# Fitting an antibody to an anti-sigma factor antagonist

Our target is the anti-sigma factor antagonist from Nonomuraea: MIVRPDGEGTVLLAGELDTLGARVLREHLESWFLRPSGRRLVLDASAVTFMDVAGLRVLVWAHERLGESGGELVLRRPAHPVLRLLDVCGPHGLVIDLD

Our starting antibody Fv, numbered sequentially along each chain, is: VH: EVQLQQSGAELVKPGASVKLSCTASGFTFNGQYSHWVKQRPEQGLEWIGRIDFDNGKTKYDPKFQGKATITADTSSNTAYLQLSSLTSEDTAVYYCARSLLMNYWGQGTTLTVSS VL: DIVLTQSQKFMSTSVGDRVSVTCKASQNDVKYLAWYQQKPGQSPKALIYSVSKRHSGVPDRFTGSGSGTDFTLTISNVQSEDLAEYFCQQLSRSRVTFGGGTKLEIK

Co-folded model of the target and the binder:
């Protein structure tokens, strides 16, 4: 799992969002939440090659964390493994940008 | 196993309103979107709109704005489609569909608008 | 607004043949294109999502392809149970649209 900042409030995700990838993403986002930055976070998921429920839980956690402070998490351009999991498990209130 | 059960066929007069229902079973937490689709012979499939069960937010195709109202009862896992000011153009089969990718479909409800 | 055009309303083929159903989008870079099958008297059934990905349980003879504005559902080794109408569909954040459909007849 690669987690790369890509401009203000955008993070590029690449690789596998499994148990290990979810931990990597969570650690990155915990660091991100410590900064006095904007309340909008965009996660670009176009390069995610695999995702399971551990990955989904981290996305939902981040969504709820931002919601507590009046912010918004946007999951942008999800690749097909992400789409498939969201289809099976439901989006859980995540804002999904397919455009 | 996911199943969507739609309410029975309706025969209604022009100018009336009707409320169709779609009850889902077999979901754990998937299928939080519920969609409605209209099908007339030779007209294909027309998406009416959707509701997000998690927050109650709706989206509609502009053609159905003001015609259709989508609501949900999360406790019964039921979505509703209300159609107002019915005309012969509303005579169709109406499908509900669930999930982000619209992977689960009900059996359809035939609505006939006849004077 | 994305318009999906299926220019062939009717197609006829034989068991064992290969047939291609086409769908043209009015806008470029449509990435969330899907295909649905509707057999006579039945509800639509999802076949393909994200241009080329088969849903679980869909036979390998159904293949989605395309890019830009031009998309194709190919059915290899056509079977008698493939008698159906086929619709393309696109997903966006604000809207879902369907193509006009293509009725496949098996001789």

Every structure and binding effect we discuss is predicted by computer, not measured.

## Step 1: heavy p.Ser99Gly

We begin in CDR-H3, where heavy Ser99 rests against target Asp87 and hydrogen-bonds to it. Set against the running best, our starting design, the p.Ser99Gly variant is predicted to be a far weaker binder.

No reliable bound structure emerges. Glycine removes the hydroxyl and loosens the backbone, and either could be responsible. We keep serine.

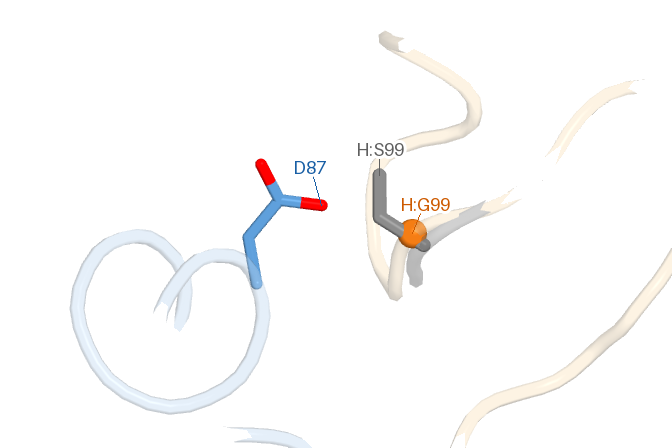
Heavy p.Ser99Gly is overlaid on the earlier pose beside target Asp87, with the old side chain gray, the new residue orange and the target blue. These views use one predicted model apiece and draw its polar contacts as dashes; only those that persist from model to model count as bonds in the text.

## Step 2: heavy p.Asp54Ser

Heavy Asp54, in CDR-H2, lies against target His92 and Gly93. When we compare p.Asp54Ser with the running best, its predicted binding is about equivalent.

The smaller serine only grazes Gly93, while heavy Gln32 gains a hydrogen bond to that residue's backbone. Perhaps loss and gain cancel. Aspartate stays.

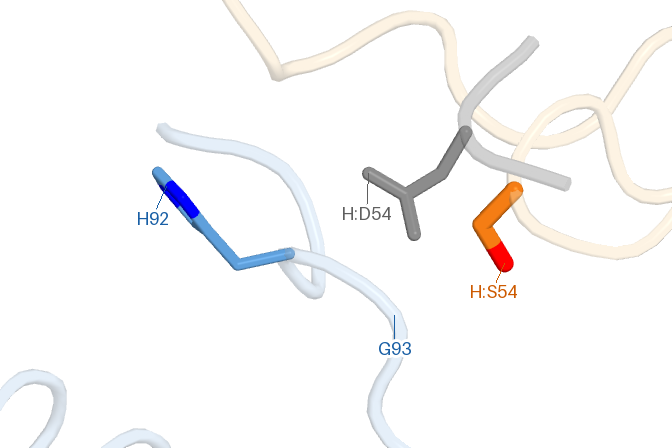
Heavy p.Asp54Ser appears with target His92 and Gly93.

## Step 3: light p.Tyr49Leu

Now take light Tyr49, a framework residue touching target His80. Looking at p.Tyr49Leu, the computed binding verdict is unfavorable.

Leucine still touches His80, but other contacts shift. Heavy Leu100 trades target Leu86 for Leu83 and Ile96, light Asp29 gains a salt bridge to target Arg77, and heavy Tyr33 loses target Pro91. A flat ring may suit the histidine better, and we keep it.

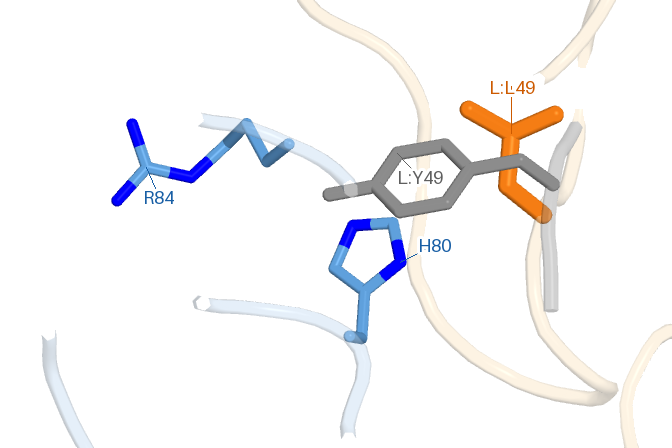
Light p.Tyr49Leu appears with target His80 and Arg84.

## Step 4: heavy p.Leu101Glu

Back in CDR-H3, heavy Leu101 contacts target Asp87 and offers it a backbone hydrogen bond. The p.Leu101Glu replacement sharply reduces predicted affinity.

We get no trustworthy pose, but a negative charge beside Asp87 would plausibly be repelled. Leucine remains.

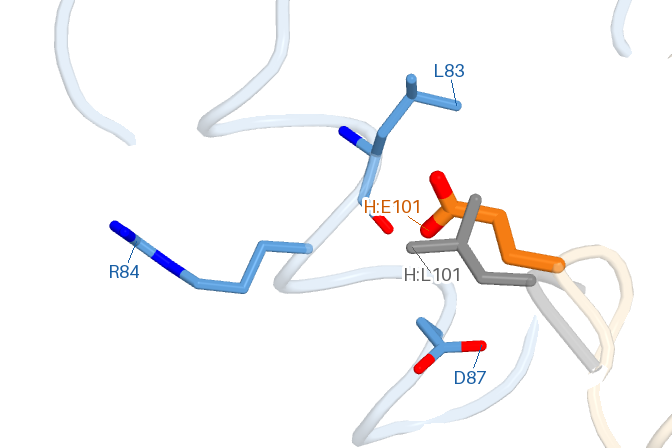
Heavy p.Leu101Glu is overlaid on the earlier pose with target Leu83, Arg84 and Asp87.

## Step 5: light p.Tyr32Trp

Light Tyr32, in CDR-L1, nestles against target Arg77, Leu83 and Leu98 and hydrogen-bonds to the backbone of Pro78. Here is the call for p.Tyr32Trp: predicted binding is far down.

The variant cannot be placed with confidence. Tryptophan may be too bulky for this niche, and it lacks tyrosine's hydroxyl. We discard it.

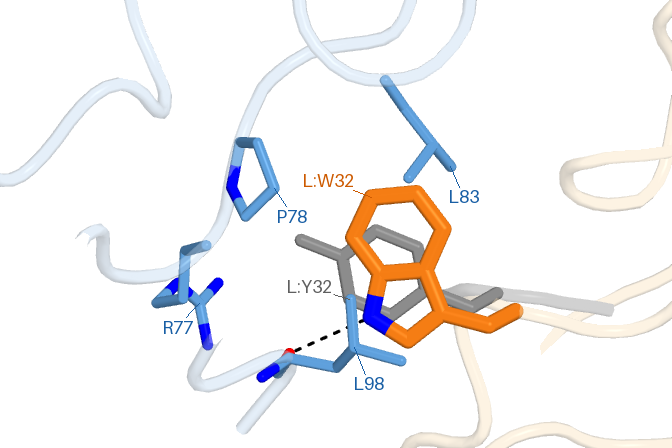
Light p.Tyr32Trp appears with target Arg77, Pro78, Leu83 and Leu98.

## Step 6: heavy p.Tyr33Trp

What about the same replacement in CDR-H1, where heavy Tyr33 leans on target Pro91? Against the running best, p.Tyr33Trp is modelled as a roughly equivalent binder.

Tryptophan merely brushes target Ile96. However, heavy Phe29 picks up target Val88, and heavy Leu100 picks up target Leu83 and Ile96, which may compensate. The running best is unchanged.

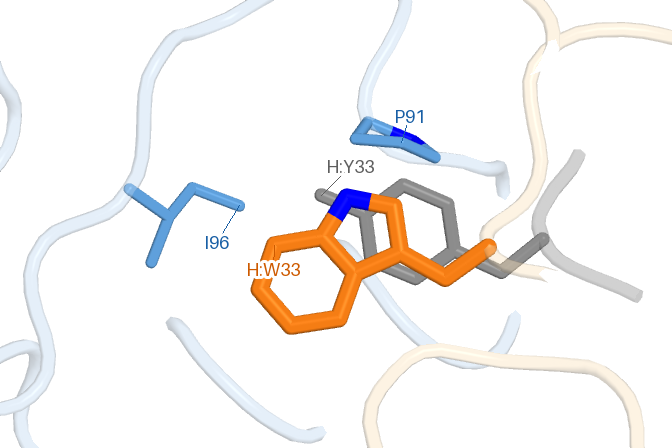
Heavy p.Tyr33Trp appears with target Pro91 and Ile96.

## Step 7: heavy p.Gln32Tyr

Next door, heavy Gln32 touches target Gly90. We weigh p.Gln32Tyr against the running best, and its computed binding is worse.

The new tyrosine settles on target Pro91, and heavy Tyr33 loses that contact. The ring seems to compete with its own neighbor, so we keep glutamine.

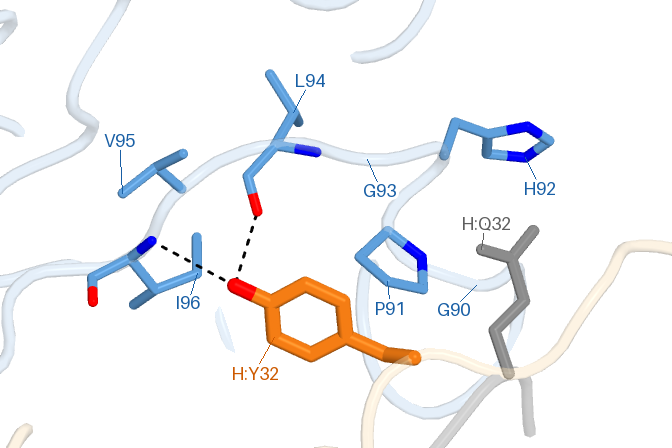
Heavy p.Gln32Tyr appears with the target loop from Gly90 to Ile96.

## Step 8: heavy p.Asn30Gln

Also in CDR-H1, heavy Asn30 makes only glancing contact with target Cys89. For p.Asn30Gln, the predicted binding verdict is favorable.

Glutamine itself just grazes target His92, but heavy Gly31 gains a backbone-to-backbone hydrogen bond with that histidine. The longer side chain probably helps indirectly, by letting the loop settle differently. This variant becomes the running best.

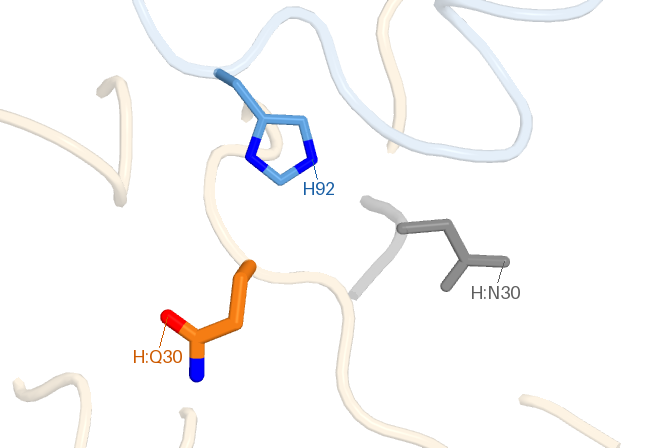
Heavy p.Asn30Gln appears near target His92, with the old binder overlaid on the new pose.

## Step 9: heavy p.Gln32Phe

In our new running best, heavy Gln32 touches target Gly90 and also hydrogen-bonds to the backbone of Asp87. The p.Gln32Phe replacement reduces predicted affinity.

Phenylalanine lies along target Val88, Cys89 and Gly90, but its ring cannot make that hydrogen bond. Apparently the added packing does not repay the loss. Glutamine stays.

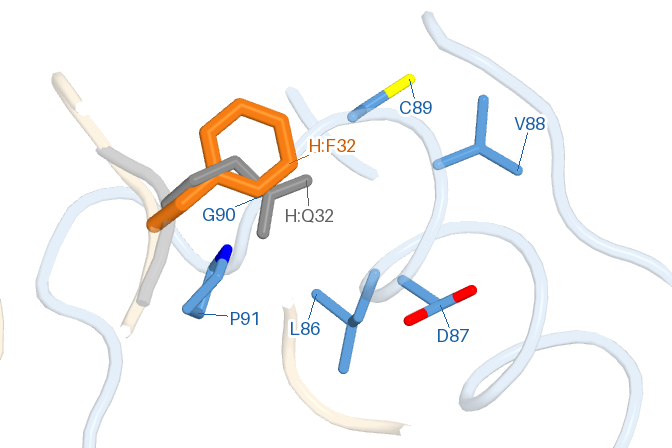
Heavy p.Gln32Phe appears with target residues Leu86 through Pro91.

## Step 10: heavy p.Tyr33Phe

Heavy Tyr33 still rests on target Pro91, and this time only its hydroxyl goes. The call for p.Tyr33Phe: computed binding is steeply down.

The ring keeps Pro91, which heavy Gln32 now touches too. Yet heavy Gly31 and Gln32 lose their hydrogen bonds to the target backbone. Since tryptophan is tolerated in step 6, a ring bearing a polar group may help position this loop. We retain tyrosine.

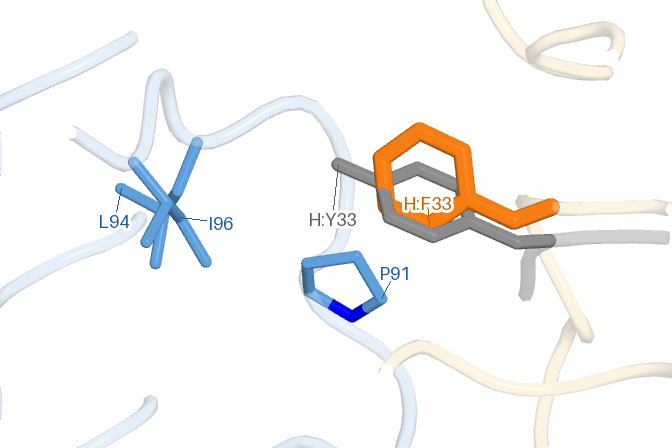
Heavy p.Tyr33Phe appears with target Pro91, Leu94 and Ile96.

## Step 11: heavy p.Leu101Phe

Heavy Leu101 now touches target Leu83 as well as Asp87, with its backbone hydrogen bond intact. Beside the running best, p.Leu101Phe is expected to be a much weaker binder.

No dependable pose is found. Recall that glutamate also does poorly here: the site may need leucine's size and shape as well as its greasiness. Leucine stays.

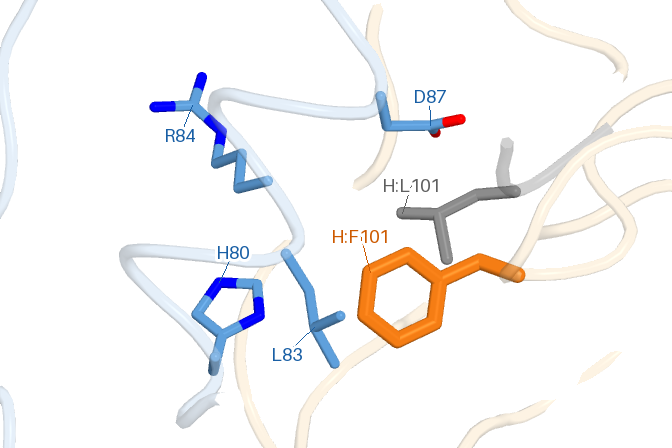
Heavy p.Leu101Phe appears with target His80, Leu83, Arg84 and Asp87.

## Step 12: light p.Lys31Leu

In CDR-L1, light Lys31 sits near target Arg77, positive beside positive. Compared with the running best, p.Lys31Leu has its predicted binding judged far worse.

You might expect removing a repulsion to help, but the variant's placement becomes uncertain, and the contacts do not tell us why. We keep lysine.

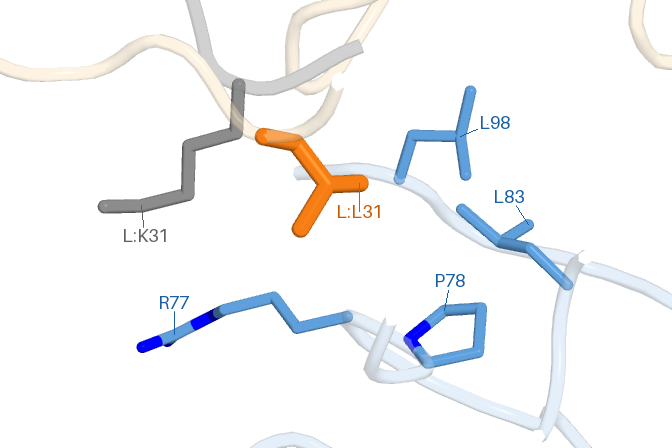
Light p.Lys31Leu appears with target Arg77, Pro78, Leu83 and Leu98.

## Step 13: light p.Ser92Ile

Over in CDR-L3, light Ser92 scarcely reaches target Leu98 and Asp99. Looking at p.Ser92Ile, the modelled binding verdict is strongly unfavorable.

Isoleucine only skims Asp99, and neighboring light Arg93 loses its salt bridge to target Asp97. The branched side chain may distort the loop. Serine remains.

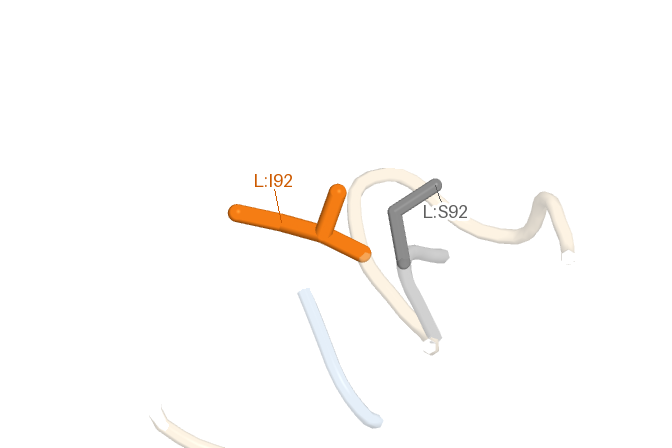
Light p.Ser92Ile appears with the old binder overlaid on the new pose and no target residue near enough to draw.

## Step 14: light p.Lys53Tyr

Light Lys53, in CDR-L2, lies against target His80. The p.Lys53Tyr replacement enhances predicted affinity.

Tyrosine touches the same histidine, so the gain may lie in the quality of the contact: a ring offers a broader, more rigid face than lysine does. We carry it into the running best, alongside heavy Gln30.

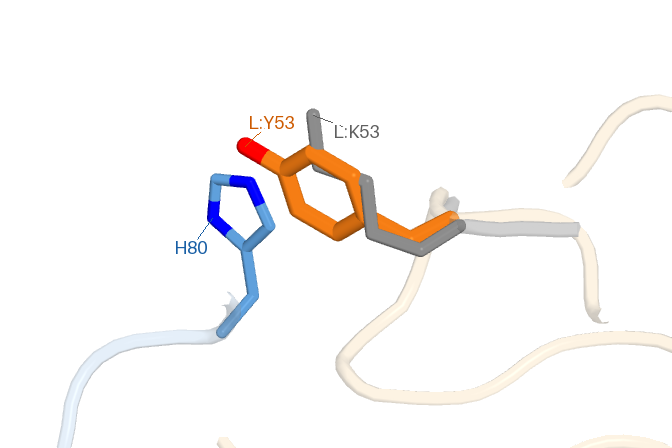
Light p.Lys53Tyr appears with target His80.

## Step 15: heavy p.Gln32Arg

We return to heavy Gln32, still touching target Gly90 and bonded to the backbone of Asp87. Here is the call for p.Gln32Arg: predicted binding is sharply down.

Arginine reaches instead to target Pro91 and Gly93 and hydrogen-bonds to the backbone of Leu94. Heavy Tyr33 loses Pro91, and heavy Asp54 loses target His92 and Gly93. The long side chain seems to crowd out its neighbors. We keep glutamine.

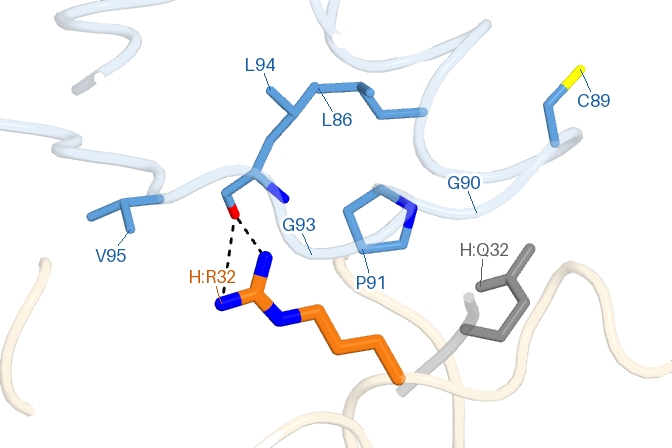
Heavy p.Gln32Arg appears with target residues including Gly90, Pro91, Gly93 and Leu94.

## Step 16: heavy p.Ser99Lys

Heavy Ser99 still hydrogen-bonds to target Asp87, an inviting partner for a positive charge. Set against the running best, p.Ser99Lys is predicted to be a weaker binder.

Lysine touches Asp87 without forming a salt bridge, and hydrogen-bonds to the backbone of target Val88. Heavy Asn103 picks up a hydrogen bond to Asp87, while heavy Leu100 loses target Ile96. Together with glycine's result, this suggests that a short hydrogen-bond donor fits best. Serine stays.

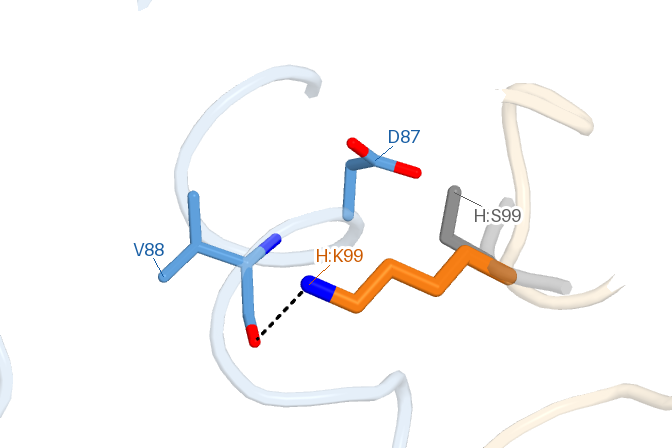
Heavy p.Ser99Lys appears with target Asp87 and Val88.

## What this target wants

Our overall best combines heavy p.Asn30Gln and light p.Lys53Tyr, with a confidently modelled interface and better predicted binding than the start: VH: EVQLQQSGAELVKPGASVKLSCTASGFTFQGQYSHWVKQRPEQGLEWIGRIDFDNGKTKYDPKFQGKATITADTSSNTAYLQLSSLTSEDTAVYYCARSLLMNYWGQGTTLTVSS VL: DIVLTQSQKFMSTSVGDRVSVTCKASQNDVKYLAWYQQKPGQSPKALIYSVSYRHSGVPDRFTGSGSGTDFTLTISNVQSEDLAEYFCQQLSRSRVTFGGGTKLEIK

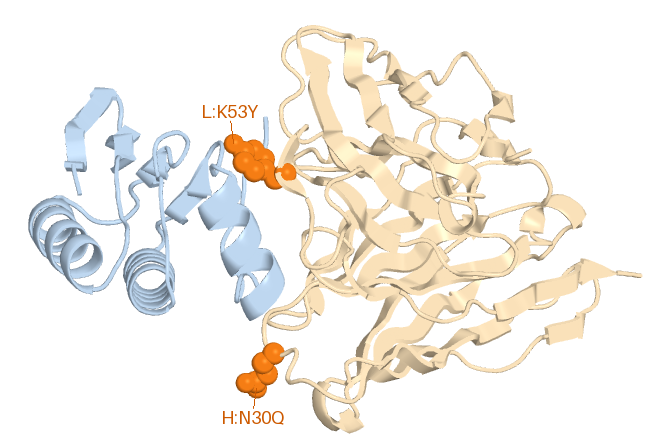
The whole final complex shows the target in pale blue, the binder in pale orange and the changed side chains as orange spheres.

So what should you take home? The predictions favor a CDR-H3 that holds target Asp87 through the small, polar heavy Ser99 and the backbones of heavy Leu100 and Leu101. Those leucines also cover target Leu83, Leu86 and Ile96.

On the light chain, they favor Tyr32 between target Arg77, Leu83 and Leu98, and the aromatic Tyr49 and Tyr53 against target His80. They also favor keeping light Lys31, and a small light Ser92 beside Arg93, whose positive charge pairs with target Asp97 and Asp99.

Along the target's Gly90 to Gly93 loop, they favor glutamine at heavy positions 30 and 32, a backbone hydrogen bond from heavy Gly31, and a ring with a polar group at heavy 33. Heavy 54 appears more forgiving, accepting aspartate or serine.

They argue against rings or arginine at heavy 32, phenylalanine at heavy 33, glycine or lysine at heavy 99, glutamate or phenylalanine at heavy 101, and extra bulk at light 32 or 92. Above all, be wary of a new contact that costs a neighboring residue its own.